The target is a glycosyltransferase family 1 protein.

Target sequence: MFEEKLDALAQMMAEHMAAPFPPGFRGLSIAGRDMVLLDADSYAYAAVVLEGPLEERRRAGLSRLTEAFEKVLPAIGDEYGAKYYTHVRDMAVLAAEIETLRDK

Starting minibinder sequence: QSLAGFEGSEEDLKEFMEIARRDFDRLIEKLKKVKDPEEIGEYAAAIANTLAADVYLANYLFRRSEKKRKRFKEFIEELREELKEVLEELS

Co-folded model of the target and the binder:
């Protein structure tokens, strides 16, 4: 059960790595967020969660990161870009769910 | 219910190394175009964190093969050396 969520997280991370980065996003900011950094930060948070429990300050950072997608995703017009960053959002949300289970 | 560990194939390892190389090269090209010293630091940290994340993912996927984990880590160390060289050229 808990291990199944870790497997799912690792699978999402591998899928993310394999997906081509949207071409027009390398110098783009949306809703005040550099899209390259948003991508990289989400992947890094997922990796730390995969390795083990987050410290409290990092949990707050992950929470703020998942909230950022609420403003970012609706502002993406590109169909592939929206698909790509929806996957990134879902990866970050799964990481946050795992941390919630670790608090129980 | 046991995750006794999934050992990825040799082909999986080579694919991960290729993907990690391509992602690194893309991030390095972005870094080289950044002019602001503060932004250079931000992108360099993001690249370093991405490389660490790659190792964590590989440790999980290849947890049943110390040999494959070592090969991937050594590969990532080579990329870290390339990042250092790029940062010295930008300084």
């Amino acid at each position: 059960m808990f291990e199944e969520k870790l497997d799912a997280l690792a699978q999402m991370m591998a899928e993310h790595m394999a997906a081509p980065f949207p071409p027009g996003f390398r110098g783009l900011s949306i809703a005040g967020r550099d899209m390259v950094l948003l991508d990289a930060d989400s992947y890094a948070y997922a990796a730390v969660v995969l390795e083990g429990p987050l410290e409290e300050r990092r949990r707050a950072g992950l929470s703020r990161l998942t909230e950022a997608f609420e403003k970012v995703l609706p502002a993406i017009g590109d169909e592939y870009g929206a698909k790509y960053y929806t996957h990134v959002r879902d990866m970050a949300v799964l990481a946050a769910e795992i941390e919630t289970l670790r608090d129980k | 219910q046991s995750l006794a560990g999934f050992e990825g194939s040799e082909e999986d390892l080579k694919e991960f190394m290729e993907i990690a190389r391509r992602d690194f090269d893309r991030l390095i090209e972005k870094l080289k175009k950044v002019k602001d010293p503060e932004e250079i630091g931000e992108y360099a940290a993001a690249i370093a964190n991405t490389l660490a994340a790659d190792v964590y993912l590989a440790n999980y996927l290849f947890r049943r093969s110390e040999k494959k984990r070592k090969r991937f880590k050594e590969f990532i160390e080579e990329l870290r050396e390339e990042l250092k060289e790029v940062l010295e050229e930008l300084s």

Every structure and change in binding described here is a computed prediction, not a measurement.

Trial 1 makes L3E, R26E and Y60M in the binder. L3 has no lasting contact, R26 lies against the like-charged target R26, and Y60 packs against target L6, D7, A10 and L50, hydrogen-bonding to that aspartate. Do these substitutions hurt binding?

Prediction: Yes, badly. No reliable pose emerges, so contacts cannot assign the blame. The starting design remains the parent sequence, the one each trial builds on until a variant beats it.

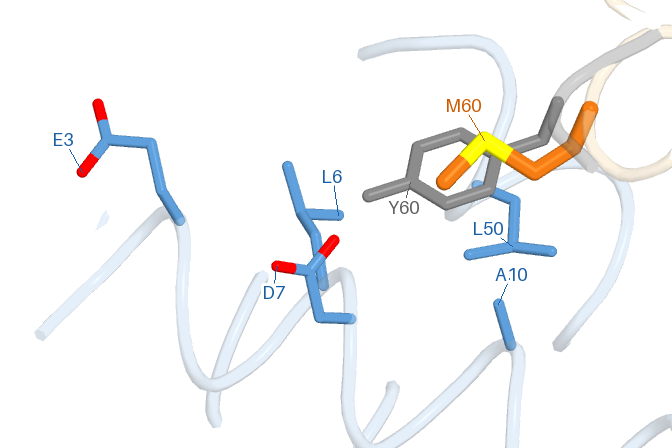
Y60M beside target E3, L6, D7, A10 and L50, with the old side chain gray, the new one orange and target residues blue. Only one of the repeated predictions is pictured each time, with dashes for its possible hydrogen bonds; a bond that most other predictions lack is treated as absent in the text.

Trial 2 makes Q1S at the binder's tip, which has no steady hold on the target. How does Q1S change affinity?

Prediction: It probably leaves it unchanged. Serine finds no partner either, and is not kept.

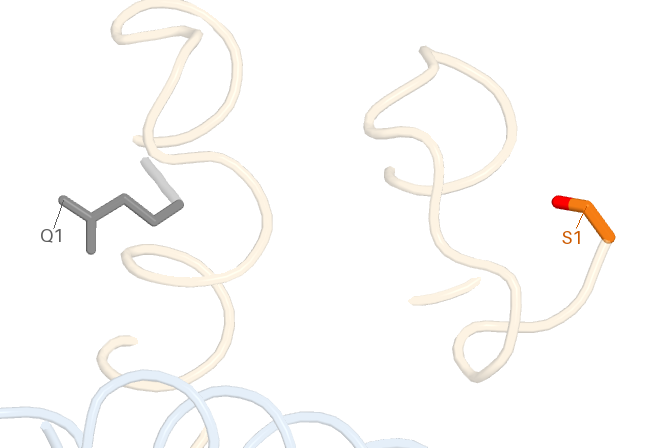
Q1S, with the old binder overlaid on the new pose and no target residue close enough to draw.

Trial 3 makes L3S in the same loop, where leucine lacks a stable contact. True or false: this variant binds less tightly than the parent sequence.

Prediction: False; binding is roughly equal. Serine is just as unengaged, and the parent sequence stands.

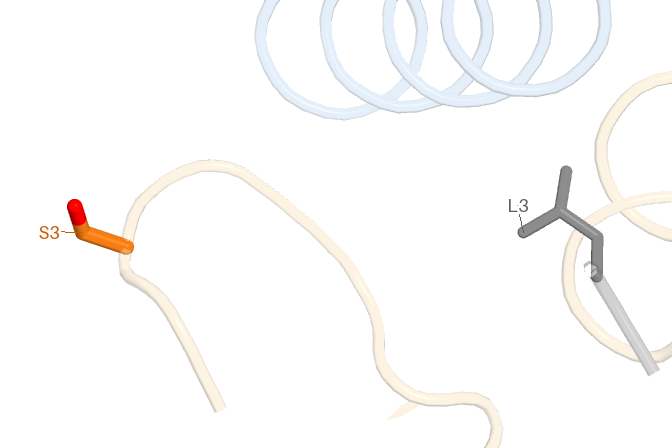
L3S, with the old binder overlaid on the new pose and no target residue in range.

Trial 4 combines Q1S with F16M and Y56A. F16, in the binder's first helix, grazes target M17, while Y56, in the second, covers target A47, V48 and E51. Would you expect this set to help the binder engage?

Prediction: Yes, it should help greatly, and all three enter the parent sequence. S1 brushes target A18, M16 settles against target M17, and A56 still meets target A47 and E51. Since Q1S alone is neutral, the gain likely comes from a flexible methionine fitting better, a small alanine relieving crowding, or both.

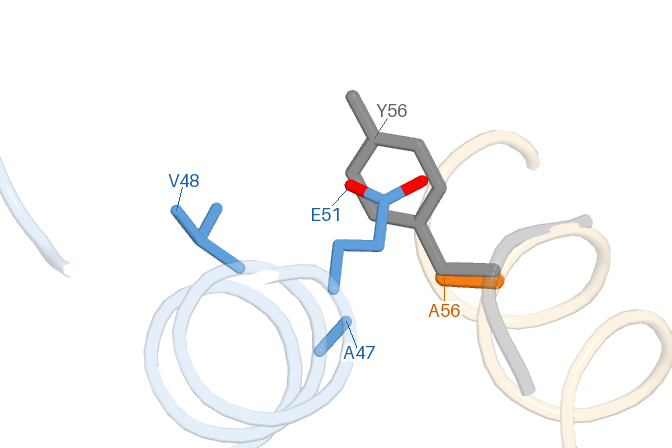
Y56A beside target A47, V48 and E51.

Trial 5 makes V34L, A52V and L57F. Only L57, in the second helix, has steady partners, target A10 and M13. Should this be considered a gain-of-binding variant?

Prediction: No, it loses binding heavily. F57 additionally reaches target A14, M17 and L50, but binder Y60 loses its hydrogen bond to the backbone of target D7. The bulky ring may displace its neighbours, though L34 and V52, still out of contact, could also disturb the fold.

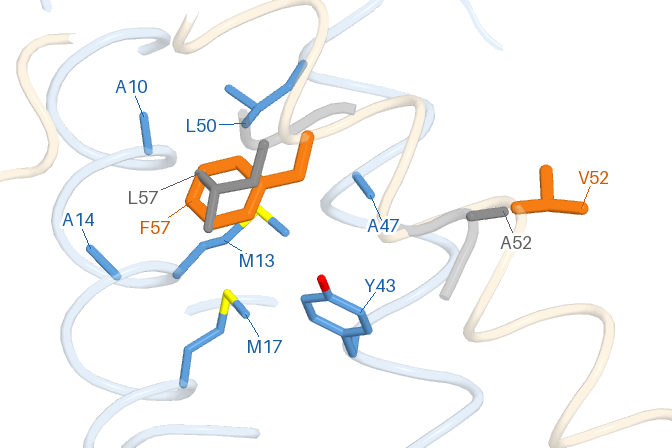
L57F and A52V with target A10, M13, A14, M17, Y43, A47 and L50.

Trial 6 makes Y60I alone, replacing the second-helix ring that spans target L6, D7, A10 and L50. Does this variant outperform the parent sequence?

Prediction: No, it falls far short. Isoleucine retains only target L50, and the hydrogen bonds to target D7 vanish. It apparently lacks both the reach and the polar tip this site rewards.

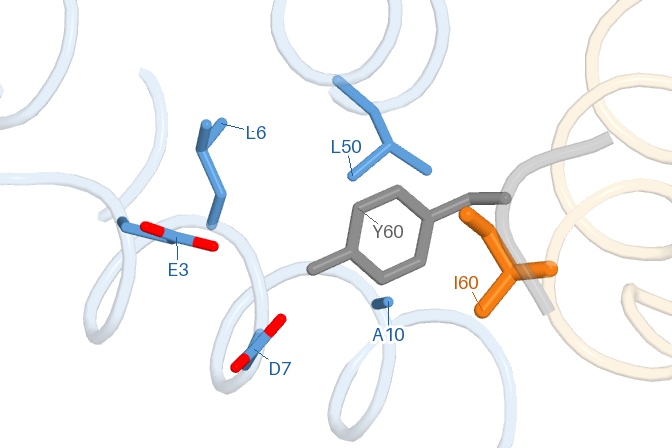
Y60I beside target E3, L6, D7, A10 and L50.

Trial 7 makes D54S in the second helix, where aspartate hydrogen-bonds to target Y43. Does D54S hurt binding?

Prediction: Yes, it hurts. Serine keeps the hydrogen bond, so the contacts alone do not explain the loss. A charged carboxylate may be the better acceptor for tyrosine's hydroxyl.

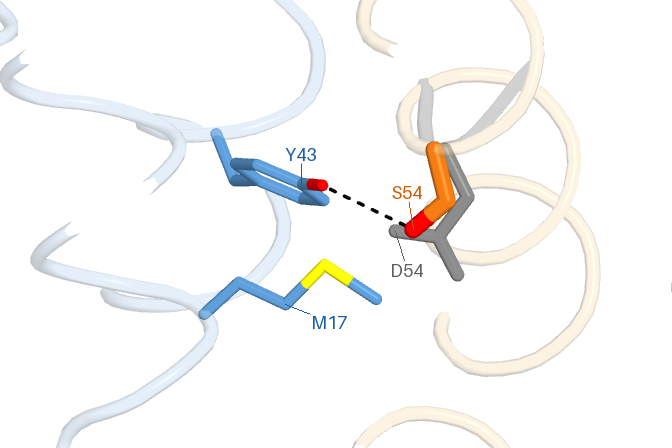
D54S beside target M17 and Y43.

Trial 8 makes L27F, Y43F and E85K. Binder L27 skims target V36, binder Y43 rests on that same valine, and E85, in the third helix, has no steady partner. How does this set change affinity?

Prediction: It probably leaves it unchanged, and is not kept. Both phenylalanines lie against target V36, while K85 stays unengaged. The hydroxyl of binder Y43 seems dispensable in this setting.

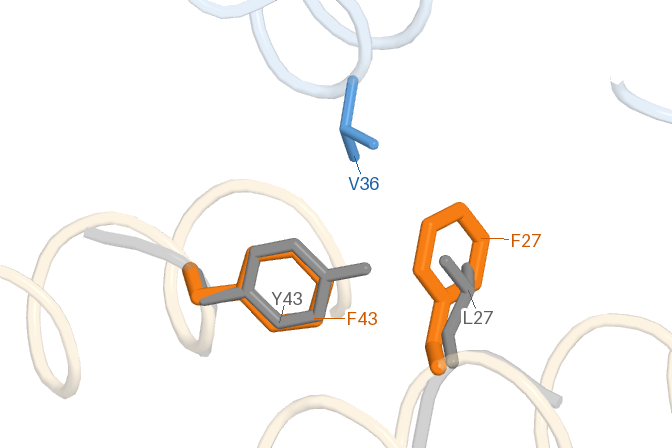
Y43F and L27F beside target V36.

Trial 9 makes M16L, changing the methionine that leans on target M17. True or false: this variant binds less tightly than the parent sequence.

Prediction: True, much less tightly. Leucine still meets target M17, but the backbone of binder A4 loses a hydrogen bond to target Q11. Branched leucine may fit less easily than slender methionine, shifting the nearby loop.

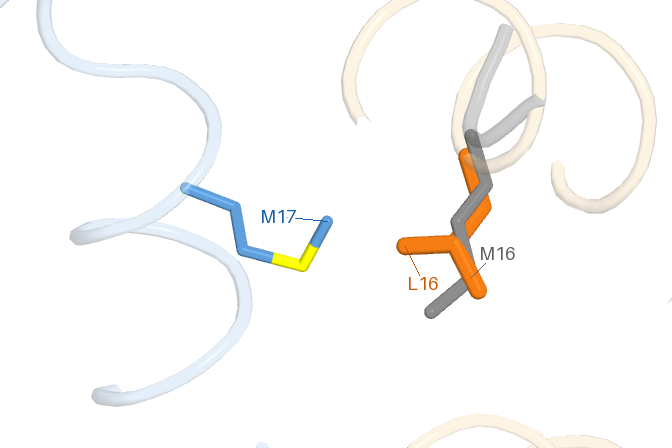
M16L beside target M17.

Trial 10 makes E42M, A53Y and L57F along the second helix. E42 grazes target L37, A53 sits against target Y43, and L57 meets target A10 and M13. Would you expect these to help engagement?

Prediction: No, they should hinder it severely. The variant has no dependable pose. Two large rings may overcrowd a close-fitting face, but no substitution is isolated.

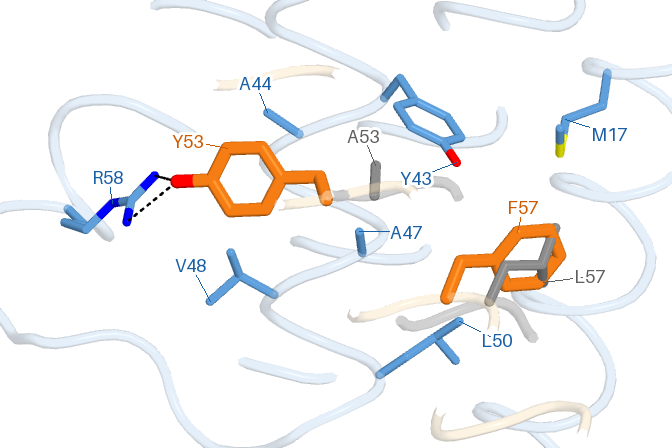
L57F and A53Y with target M17, Y43, A44, A47, V48, L50 and R58.

Trial 11 makes L3T, R26E and E39K. L3 lightly touches target Q11, A14 and A18, first-helix R26 presses against target F21 and R26, and second-helix E39 has no regular partner. Should this be considered a gain-of-binding variant?

Prediction: Yes, it gains binding and becomes the parent sequence. E26 forms a salt bridge with target R26, and K39 another with target D34, while T3 makes only glancing contacts. Pairing opposite charges is the likely benefit, though the credit cannot be divided. R26E also appears in trial 1, where losing binder Y60 may mask its effect.

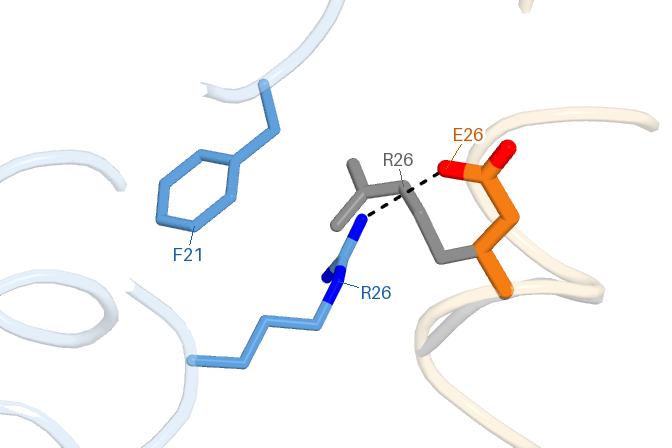
R26E beside target F21 and R26.

Trial 12 makes D54L. The aspartate now touches target M17 as well as hydrogen-bonding to target Y43. Does this variant outperform the parent sequence?

Prediction: No, it underperforms by a wide margin. Leucine contacts both residues but offers no hydrogen bond. It probably leaves the target's hydroxyl covered and unpartnered, which would explain why it costs more than serine.

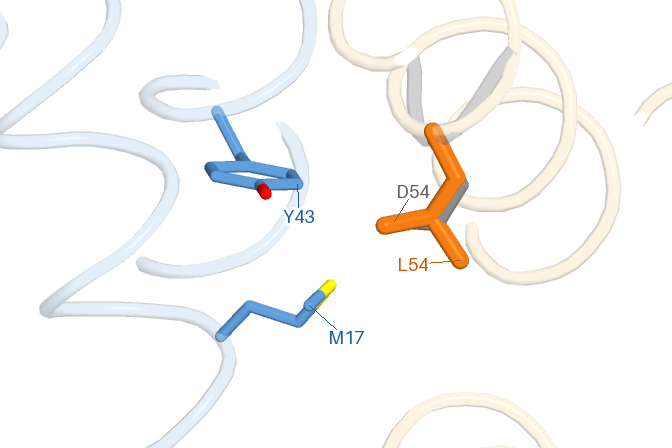
D54L beside target M17 and Y43.

Trial 13 makes L27E, K39P and Y43N. L27 brushes target V36, K39 pairs with target D34, and binder Y43 hydrogen-bonds to that aspartate while resting on target L37. Do these substitutions hurt binding?

Prediction: Yes, severely, and no trustworthy pose remains. Proline cannot form the salt bridge and asparagine lacks the ring's broad surface, so this patch plausibly loses its grip.

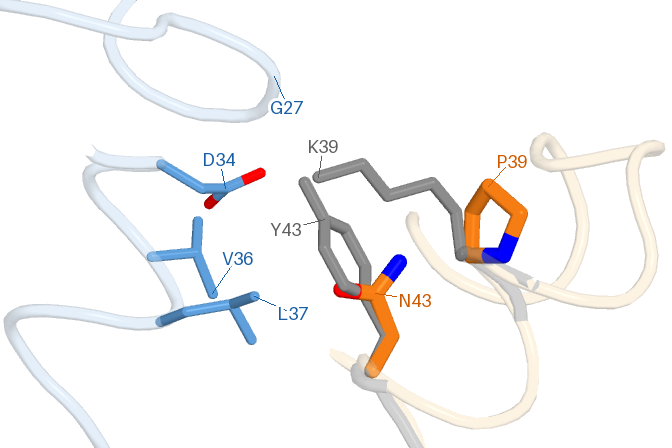
Y43N and K39P, overlaid on the earlier design's pose, with target G27, D34, V36 and L37.

Trial 14 makes S2H, L57V and Y60F. Both S2, in the opening loop, and Y60 hydrogen-bond to target D7, and L57 lies against target A10, M13 and A14. How does this set change affinity?

Prediction: It probably lowers it sharply. H2 disengages, V57 trades target A10 for target M17 and Y43, and F60 keeps most of its packing but no hydrogen bonds. Losing the bonds to target D7 is a likely cause, though the shorter valine may contribute.

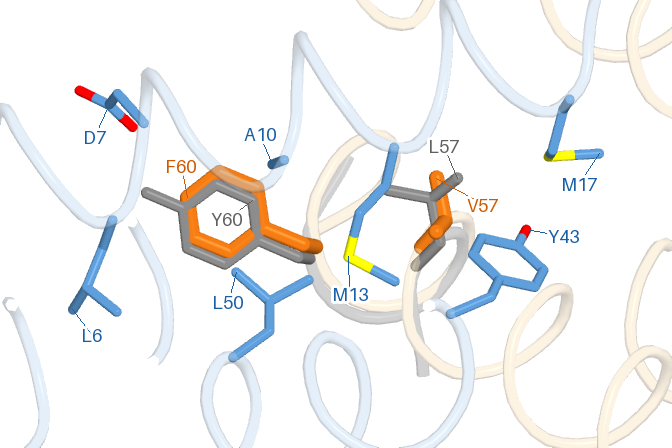
Y60F and L57V with target L6, D7, A10, M13, M17, Y43 and L50.

Trial 15 makes K30F in the first helix, where lysine lies along target R26. True or false: this variant binds less tightly than the parent sequence.

Prediction: False; it binds more tightly, and K30F is carried forward. Phenylalanine covers target R26 and G27. A flat ring likely suits arginine and the exposed backbone at glycine, and it removes a positive charge from beside another.

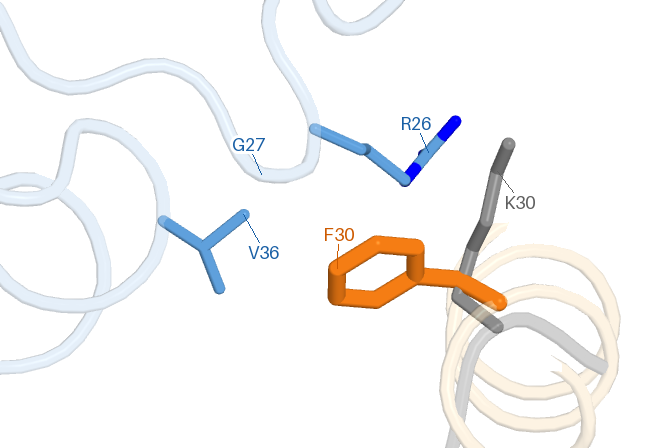
K30F beside target R26, G27 and V36.

Trial 16 makes T3L, A20V and D23N. T3 only just reaches target D7, while A20 and D23, in the first helix, skim target M17. Would you expect these to help engagement?

Prediction: No, engagement seems unaffected, and none is kept. L3 and V20 remain peripheral. N23 gains a hydrogen bond to the backbone of target M17, but binder D54 loses contact with that residue, perhaps cancelling the benefit.

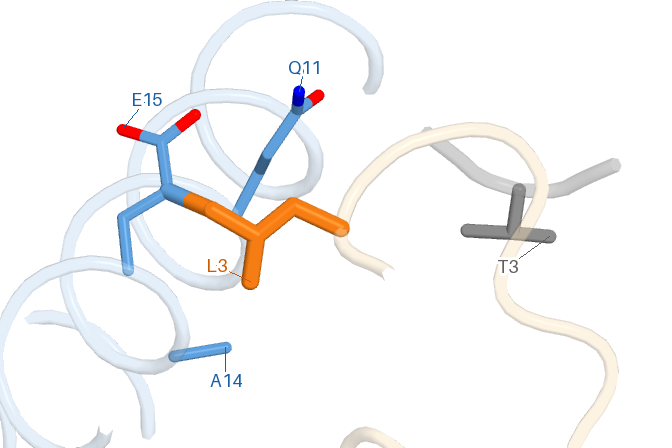
T3L, with the old binder overlaid on the new pose, beside target Q11, A14 and E15.

Trial 17 makes D23F, replacing the same aspartate at the fringe of target M17. Should D23F be considered a gain-of-binding variant?

Prediction: No, binding is neutral and the parent sequence stands. The ring finds no lasting contact, so its hydrophobic surface seems to go unused.

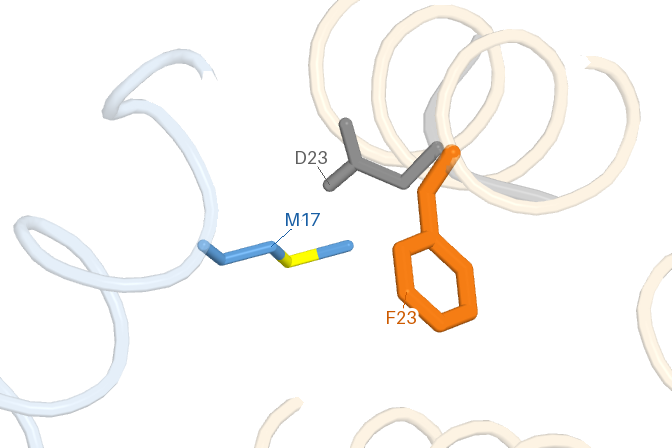
D23F beside target M17.

Trial 18 makes K39Q, Y43A and Y60E. Binder K39 and Y43 hold target D34, the tyrosine also covering target V36 and L37, while Y60 bonds to target D7. Does this variant outperform the parent sequence?

Prediction: No, it does far worse. Q39 and A43 lose contact, and E60, though still touching target L50, brings a negative charge near target D7. Lost packing and charge repulsion probably combine.

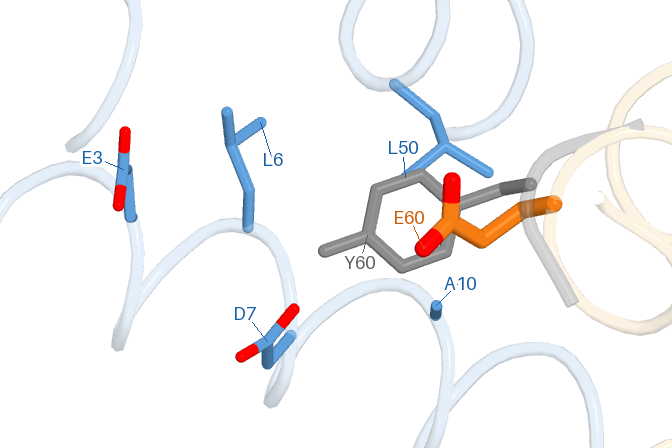
Y60E beside target E3, L6, D7, A10 and L50.

Trial 19 makes L27D, where the first-helix leucine lightly touches target R26 and V36. Does L27D hurt binding?

Prediction: No, binding is essentially unchanged, and the substitution is not kept. D27 forms a salt bridge with target R26, which may add little because binder E26 already pairs with that arginine.

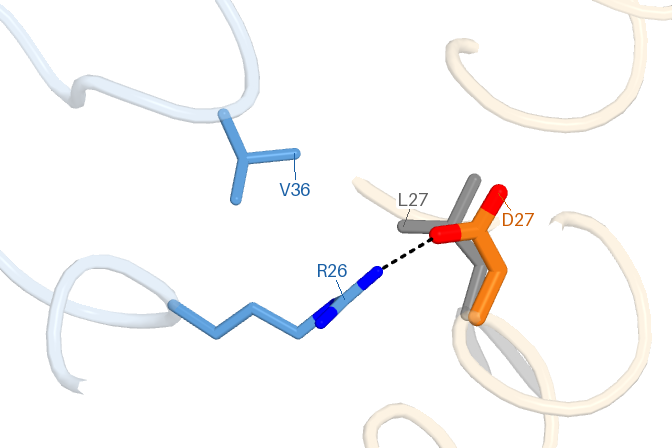
L27D beside target R26 and V36.

The best design overall comes from trial 15. It carries Q1S, L3T, F16M, R26E, K30F, E39K and Y56A, and is predicted to bind far better than the start.

Final sequence: SSTAGFEGSEEDLKEMMEIARRDFDELIEFLKKVKDPEKIGEYAAAIANTLAADVALANYLFRRSEKKRKRFKEFIEELREELKEVLEELS

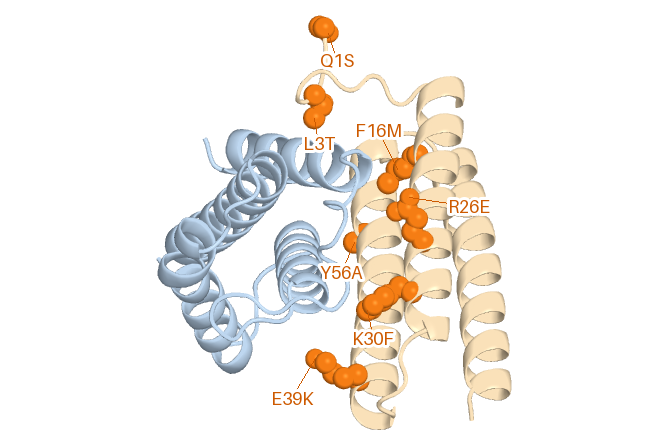
The whole final complex, with the target pale blue, the binder pale orange and side chains that differ from the start as orange spheres.

The predictions favor a binder whose second helix fits closely against the target's helices. They favor tyrosine at 60, spanning target L6, A10 and L50 while hydrogen-bonding to target D7, and aspartate at 54 as a partner for target Y43. Around these, the best design has leucine at 57 and small alanines at 53 and 56, although those positions change only in combinations. On the first helix, methionine at 16 suits target M17 much better than leucine does.

Along the target's loop, the predictions favor phenylalanine at 30 over target R26 and G27, together with complementary charges: glutamate at 26 for target R26 and lysine at 39 for target D34. An aromatic ring at binder position 43 appears to suit target V36 and L37, while positions 1, 3, 23 and 27 look tolerant. The changes to avoid are replacing binder Y60, removing the carboxylate at 54 and, less certainly, crowding 53 and 57 with large rings or placing like charges beside target D7 or R26.